The target was a DUF4288 domain-containing protein from Micromonospora, or possibly one domain of it. Its binding site spanned a face of beta strands and the neighboring loops and helices, where many positively charged side chains were interspersed with hydrophobic patches and a few acidic groups.

Target sequence: MARKTYQVIVRGRFAPLDDEQRAALLAKADDHDVFRAKFTEEGTVTYERSLLAFTFRCLVPATDEDGEAVVIGKAEALAAAAVSGIGADYRDLRSVSTDLDNIKIRRREHRYS

The starting design was a 63-residue minibinder with two helices.

Starting sequence: SEEELYEMEESLEQLLNFLLEERKKASGIEKKEIEQEMRKVRKAMKQVERMMDEAEKERRRSQ

The predicted pose of the binder on its target:
């Protein structure tokens, strides 16, 4: 039973790509532009035409008992699946999680101050 | 919607902060790639700000 939601950004480097993989990723690059990415439970992967790195953004529902490592682990599993789904693999991952409630509170204060 | 615009702005701000930290660790081609990505993110944030301003104007006219 989830009591909170985290926004997680996962960034990784593409493992070496062959010519077919490069062509496929470039063909779809407009669908993976940074402006199209949203934090969703399914997540979205974005990358630049250089094909060096990718960024994955998702929402992770969590209980009060879930620690940061559990939240990040779920997000990285989703990122790995998404990268596999676009026909690629990754070399490493780095992640940052943020409590969604803290983000909304900060923005509200900024708008009203 | 205005909620979607707020979420887009937060997403871009967090990405920019992430890229700033990654840039500190990078060199050469990786650093240039990150800097190009940062410019694109900043441009997107400015576009979101314009969209939020338009939405606020429309809401005030409707109320």
């Amino acid at each position: 039973m989830a009591r909170k939601t985290y926004q997680v950004i996962v960034r990784g480097r593409f493992a070496p790509l062959d010519d077919e993989q490069r062509a496929a990723l470039l063909a779809k690059a407009d669908d993976h532009d940074v402006f199209r990415a949203k934090f969703t439970e399914e997540g979205t992967v974005t990358y630049e035409r250089s094909l060096l790195a990718f960024t994955f953004r998702c929402l992770v529902p969590a209980t009060d008992e879930d620690g940061e490592a559990v939240v990040i682990g779920k997000a990285e599993a989703l990122a790995a699946a998404a990268v596999s789904g676009i026909g690629a693999d990754y070399r490493d991952l780095r992640s940052v999680s943020t409590d969604l409630d803290n983000i909304k509170i900060r923005r509200r204060e900024h708008r009203y101050s | 919607s205005e909620e979607e615009l707020y979420e887009m702005e937060e997403s871009l701000e967090q990405l920019l902060n992430f890229l700033l930290e990654e840039r500190k660790k990078a060199s050469g081609i990786e650093k240039k790639e990150i800097e190009q990505e940062m410019r694109k993110v900043r441009k997107a944030m400015k576009q979101v700000e314009r969209m939020m301003d338009e939405a606020e104007k429309e809401r005030r006219r409707s109320q």

All structures and binding outcomes described here came from computation, and none was measured. Each design was made by replacing one or two binder residues in the running best and was then compared with it.

## Design 1: L12R

Binder L12, in the first helix, only grazed target V34. With arginine in its place, the predicted effect was neutral, and the starting design remained the running best. R12 lay against target F35 and hydrogen bonded to its backbone, while binder F18 lost its contact with target R94. The gain and the loss may have offset each other.

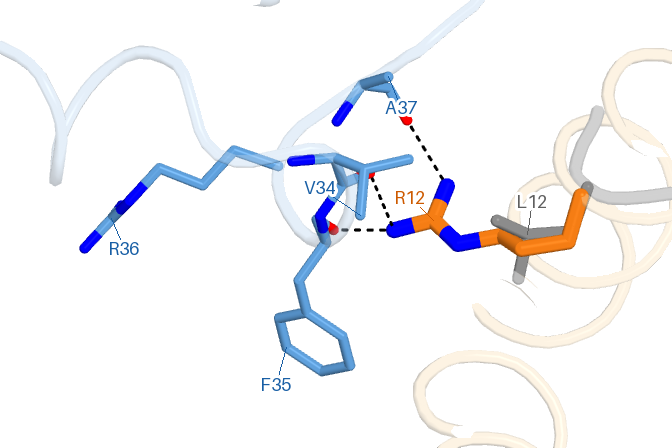
L12R beside target V34, F35, R36 and A37, with the old side chain in gray, the new one in orange and target residues in blue. Here and below, any dashes link polar atoms that lie close in one sampled model; the text goes by what most predictions agree on, which may be fewer bonds.

## Design 2: E7R

Binder E7, near the start of the first helix, had no lasting contact with the target and was changed to arginine. The predicted effect was strongly positive, and this design became the running best.

R7 formed a hydrogen bond involving backbone with target Q7 and packed against target L100. Elsewhere, binder E3 gained a salt bridge to target K104 and binder Q14 settled on target V96, although binder Y6 left target R111 and binder E33 lost its hydrogen bond to target S50. Arginine combines a long stem that can cover hydrophobic surface with a tip that donates hydrogen bonds. That reach probably helped anchor this end of the helix, even on a target rich in positive charge.

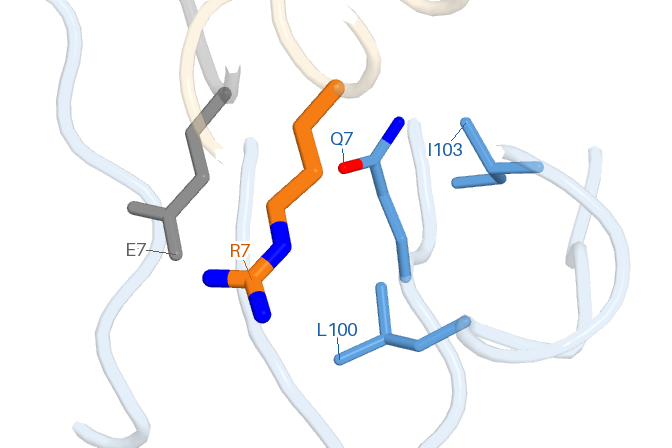
E7R with target Q7, L100 and I103.

## Design 3: R7Q and L19F

Glutamine replaced binder R7, which had engaged target Q7 and L100, and phenylalanine replaced binder L19, which had brushed target R11. Together they had a large negative predicted effect, and neither was kept.

F19 packed on target R11, but the glutamine found no steady partner. The contacts of binder E3 with target K104 and binder Q14 with target V96, which had arrived with R7, also vanished. Losing the arginine seemed the likelier cause, though the two replacements were not tested separately.

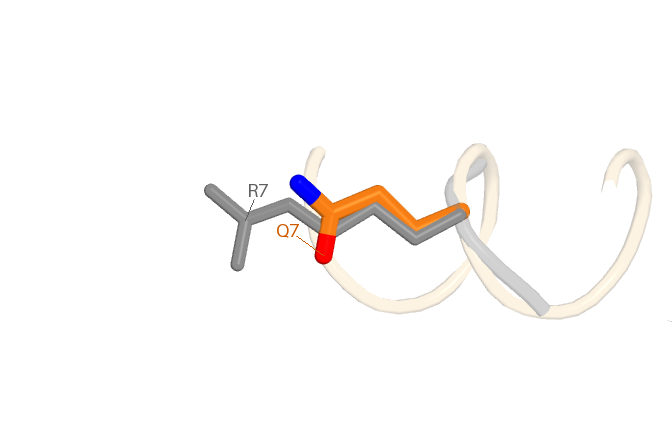
R7Q, with the old binder laid onto the new pose and no target residue near enough to draw.

## Design 4: Y6E

Binder Y6, which rested on target R107, became glutamate. The predicted effect was negligible, so the running best kept its tyrosine. E6 rested on the same arginine without forming a salt bridge. The aromatic ring was apparently dispensable, and placing an acid near a basic residue was not enough to improve the design.

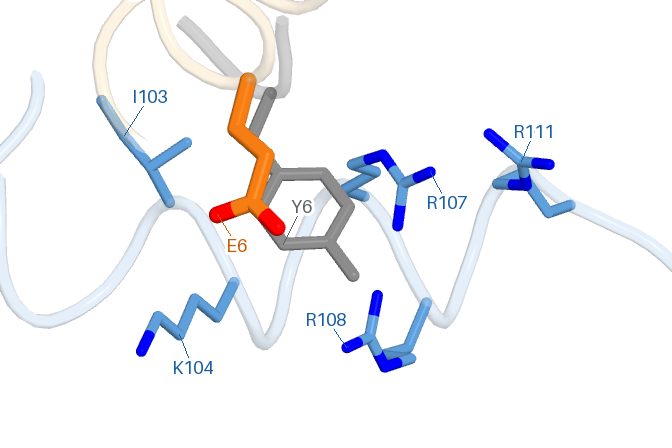
Y6E with target I103, K104, R107, R108 and R111.

## Design 5: S11G and Q14E

Binder S11 packed on target F39 and hydrogen bonded to target R57. One turn along, binder Q14 lay on target I9 and V96 and hydrogen bonded to target T98. Replacing them with glycine and glutamate had a strongly negative predicted effect, and the running best stood.

G11 made only glancing contact with target Q7, I9, F39 and R57, as did E14 with target I9 and T98. Both hydrogen bonds disappeared, along with the contacts of binder E3 and Y6. Glutamate lacks glutamine's hydrogen bond donor and is costly to shield from water against hydrophobic residues, which may have mattered here. This design alone could not apportion the blame.

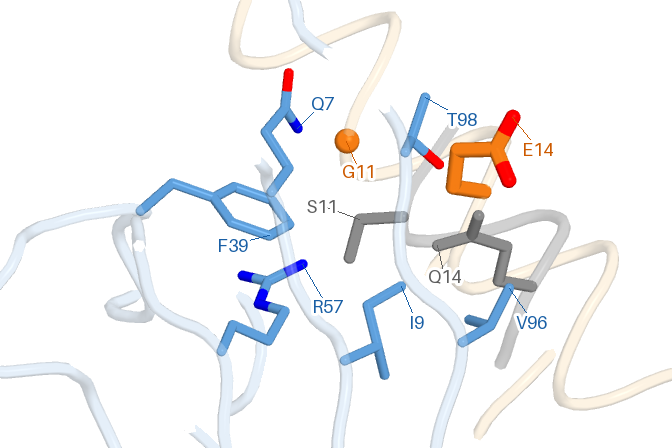
S11G and Q14E with target Q7, I9, F39, R57, V96 and T98.

## Design 6: E22D

Binder E22, late in the first helix, formed salt bridges with target R11 and R94. It was shortened by one carbon to aspartate. The predicted effect was positive, and D22 joined R7 in the running best.

D22 kept only the bridge to target R94, while binder R7 gained packing against target Q7. A shorter acid has less flexibility to lose on binding and may have let the helix sit better, but the contacts did not clearly explain the gain.

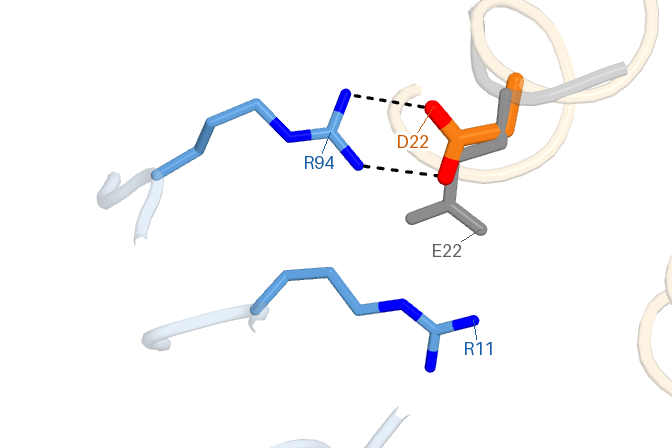
E22D with target R11 and R94.

## Design 7: L15I and K25R

Binder L15, which packed on target R11, became isoleucine, and binder K25, which had no steady partner, became arginine. For this pair the predicted effect was sharply negative, and both were discarded.

I15 packed on target T55 instead of R11, R25 stayed unengaged, and binder M8 lost contact with target A37. Isoleucine branches next to the backbone and may have fitted poorly at this spot in the helix. A contribution from R25 could not be excluded.

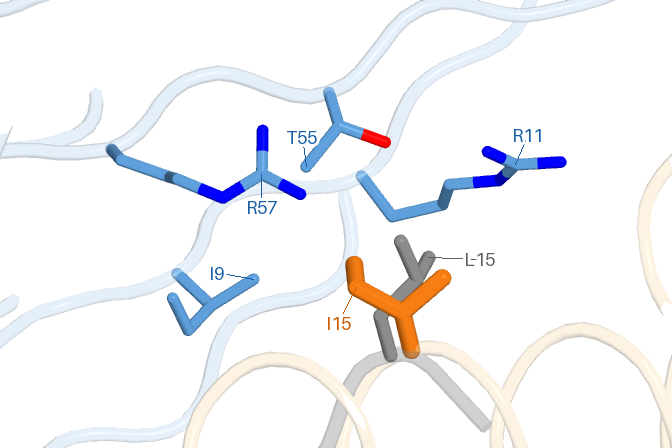
L15I with target I9, R11, T55 and R57.

## Design 8: D22Y and E37R

Binder D22 formed a salt bridge with target R94. Binder E37, in the second helix, formed one with target R11 while lying against the like-charged target E48. They were replaced with tyrosine and arginine, respectively. The predicted effect was negative and large, leaving the running best unchanged.

The binder adopted a different pose, in which neither new residue held a steady contact. Removing both acids, and putting a positive charge where one had faced an arginine, probably undid the charge pairing that positioned the helices. The share of each replacement remained unknown.

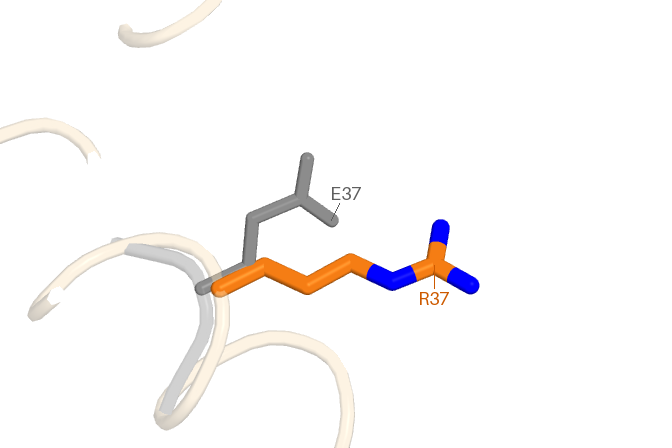
E37R, with the old binder superimposed on the new pose and no target residue within drawing range.

## Design 9: Q36A and K46A

Binder Q36 and K46, both in the second helix and without steady target contacts, were trimmed to alanine. The predicted effect was neutral, and the replacements were not carried forward. The alanines did not engage the target either. Alanine suits helices, so removing side chains that did no evident work at the interface plausibly cost little.

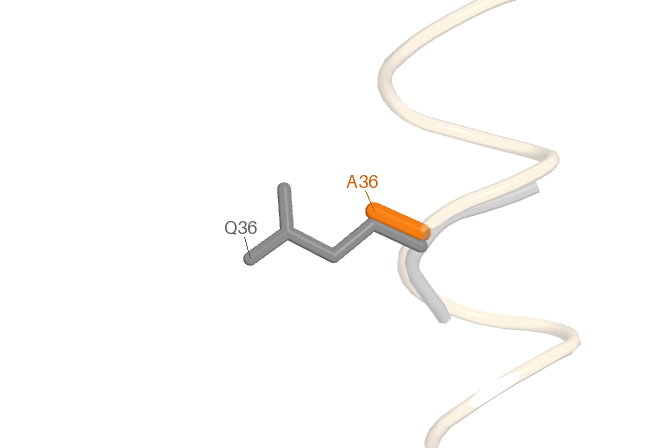
Q36A, with no target residue close enough to be drawn.

## Design 10: S11G and Q47K

Glycine again replaced binder S11, which touched target F39 and hydrogen bonded to target R57. This time it was paired with lysine at binder Q47, which had only skimmed target F35. The combination had a positive predicted effect, and both replacements entered the running best.

G11 lightly touched target Q7, I9 and F39, and K47 packed on target F35. Target I9 was now contacted by binder F18 rather than Q14, and binder K25 came near the like-charged target R94. Lysine's long stem may have covered the aromatic ring better, or glycine may have allowed a closer fit, but neither was tested alone. The result cast more suspicion on Q14E in design 5, although the two backgrounds differed.

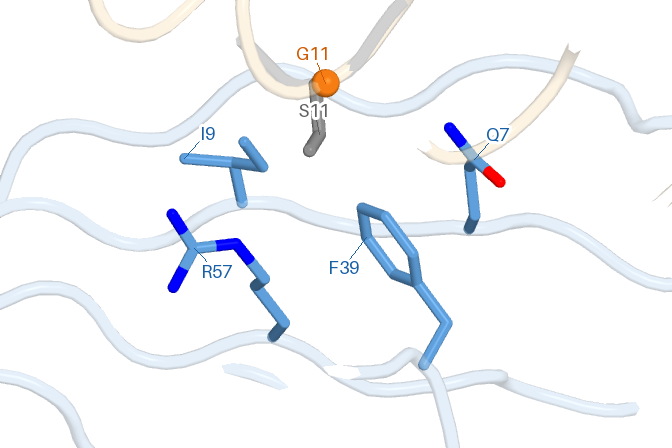
S11G with target Q7, I9, F39 and R57.

## Design 11: L15E

Binder L15, still resting on target R11, was changed to glutamate. The predicted effect was essentially nil, and leucine stayed. E15 formed salt bridges with target R11 and R57 and both packed on and hydrogen bonded to target T55. Binder D22 also gained a bridge to target R11. These attractions may merely have repaid the cost of stripping water from charged groups, so a richer set of contacts did not mean stronger predicted binding.

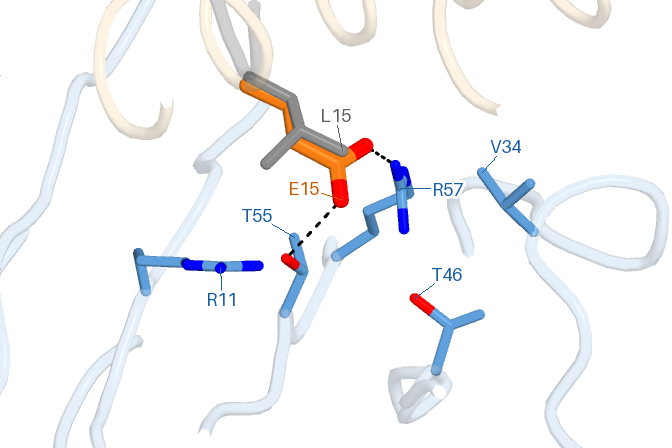
L15E with target R11, V34, T46, T55 and R57.

## Design 12: E10P

Proline replaced binder E10, which packed on target I103 and formed a salt bridge with target R106. The predicted effect was negative, and the running best retained E10. P10 still touched target I103, but the bridge was gone, and binder F18 lost contact with target I9. Proline also lacks the backbone hydrogen bond donor that a helix relies on, so both lost charge pairing and helix strain were plausible causes.

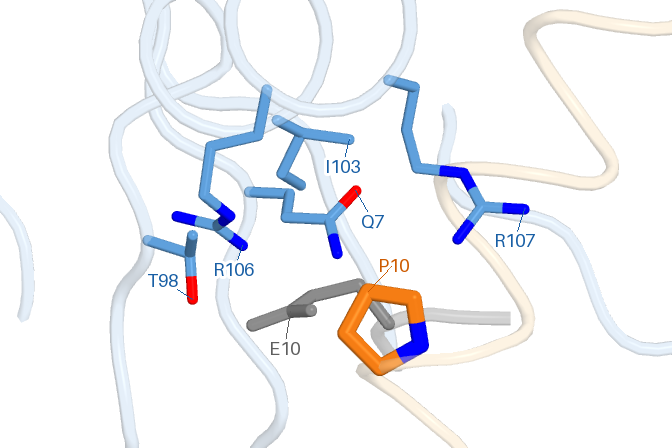
E10P with target Q7, T98, I103, R106 and R107.

## Design 13: L19I

Binder L19, in faint contact with target R11, became isoleucine. This had no appreciable predicted effect and was not adopted. I19 touched the arginine just as faintly, while binder L15 gained contact with target T55 and binder D22 bridged to target R11. Position 19 seemed too peripheral for this change of shape to matter.

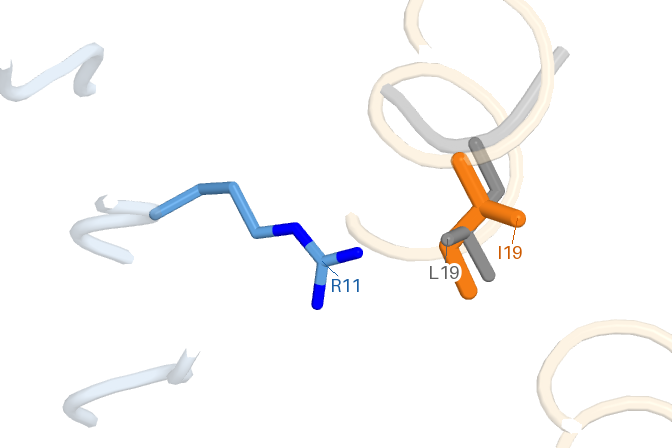
L19I with target R11.

## Design 14: A44P

Binder A44, in the middle of the second helix, sat against target F35 and was replaced with proline. Here the predicted effect was negative, so alanine remained. P44 preserved the contact with target F35, while binder F18 lost target I9 and binder M52 met target R107. With the local contact intact, distortion of the helix was the more likely explanation.

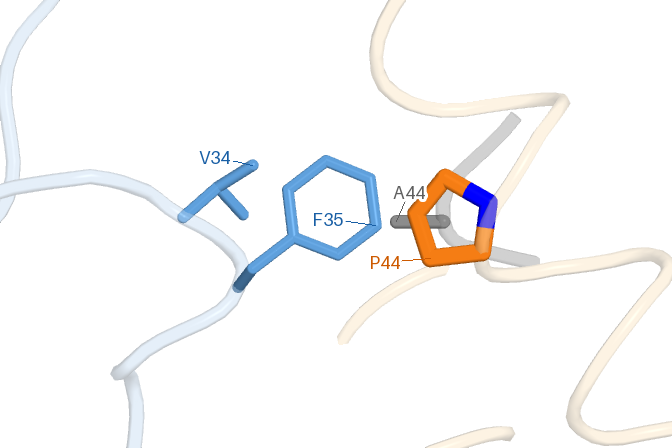
A44P with target V34 and F35.

## Design 15: F18Y

Binder F18 lay across the target's strands, touching I9, R11, R94, S95 and V96. Tyrosine added a hydroxyl to its ring. The predicted effect was strongly negative, and phenylalanine was retained.

Y18 still packed on target I9, R11 and R94 and hydrogen bonded to the backbone of target R94, S95 and V96. Farther away, binder R7 lost its hydrogen bond with target Q7, and binder M8 left target A37 and F39. Accommodating the hydroxyl probably shifted the helix and loosened its other end.

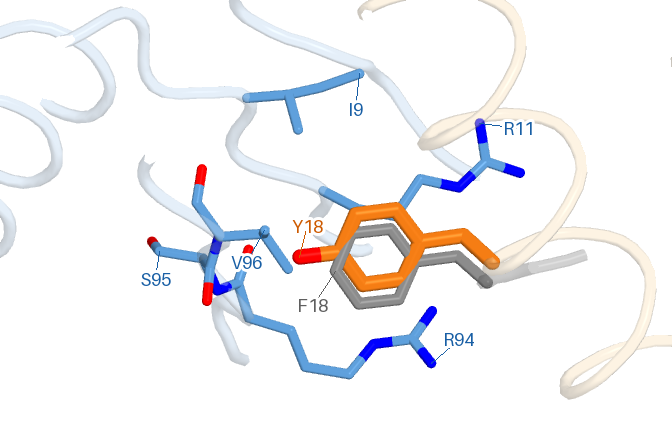
F18Y with target I9, R11, R94, S95 and V96.

## Design 16: R7K and F18Y

Lysine replaced binder R7, which hydrogen bonded with target Q7 and packed on target Q7, L100 and I103. Tyrosine again replaced binder F18 on the target's strands. A large negative predicted effect followed, and the running best was unchanged.

K7 touched only target L100. Y18 hydrogen bonded to the backbone of target R94 and packed on R94, S95 and V96, but no longer on I9 or R11. Since F18Y had been very unfavorable by itself, the cost of lysine could not be judged, though it reproduced little of what arginine had done.

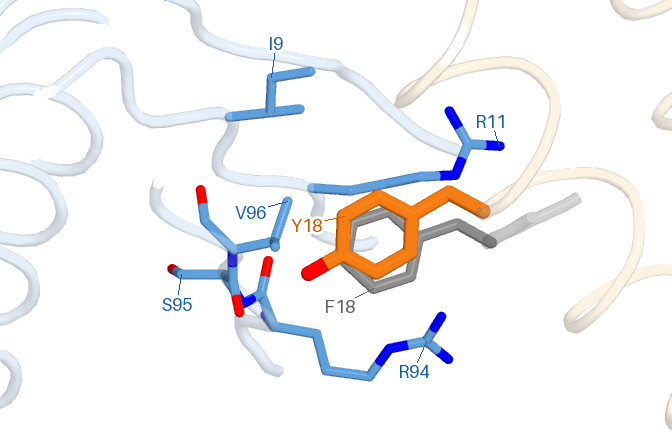
F18Y in design 16, with target I9, R11, R94, S95 and V96.

## The final design and the target's preferences

The best design overall was design 10, carrying E7R, S11G, E22D and Q47K. Its predicted binding was far better than that of the starting design, and its interface was modelled with confidence.

Final sequence: SEEELYRMEEGLEQLLNFLLEDRKKASGIEKKEIEQEMRKVRKAMKKVERMMDEAEKERRRSQ

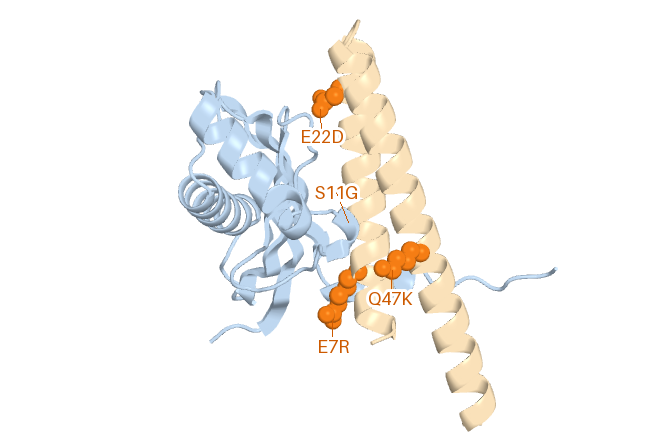
The whole final complex, with the target in pale blue, the binder in pale orange and side chains that differ from the start as orange spheres.

The predictions favored a first helix held by arginine at binder position 7, reaching target Q7, L100 and I103, and by phenylalanine at position 18, lying on the strands around target I9 and V96. Between them, binder M8 covered target A37, K38 and F39, and the neutral amide of binder Q14 suited target V96 and T98. Glycine at position 11 and lysine at 47 were favored as a pair, with binder K47 and A44 resting on target F35.

The favored designs also met the target's arginines with acids: binder E9 at R107, E10 at R106, E21 and D22 at R94, E30 at R13 and E37 at R11. At position 22, aspartate was preferred to glutamate. Binder K40 supplied the opposite charge for target D33 and E48. Positions 6, 12, 19, 36 and 46 tolerated some change, and position 15 accepted leucine or glutamate.

The predictions argued against tyrosine at position 18 and proline at 10 or 44. On the weaker evidence of paired replacements, they also discouraged glutamine at 7, glutamate at 14, isoleucine at 15, and giving up the acids at 22 and 37. Extra polar contacts were not enough in themselves, and were best avoided when they came at the expense of the first helix's existing hold.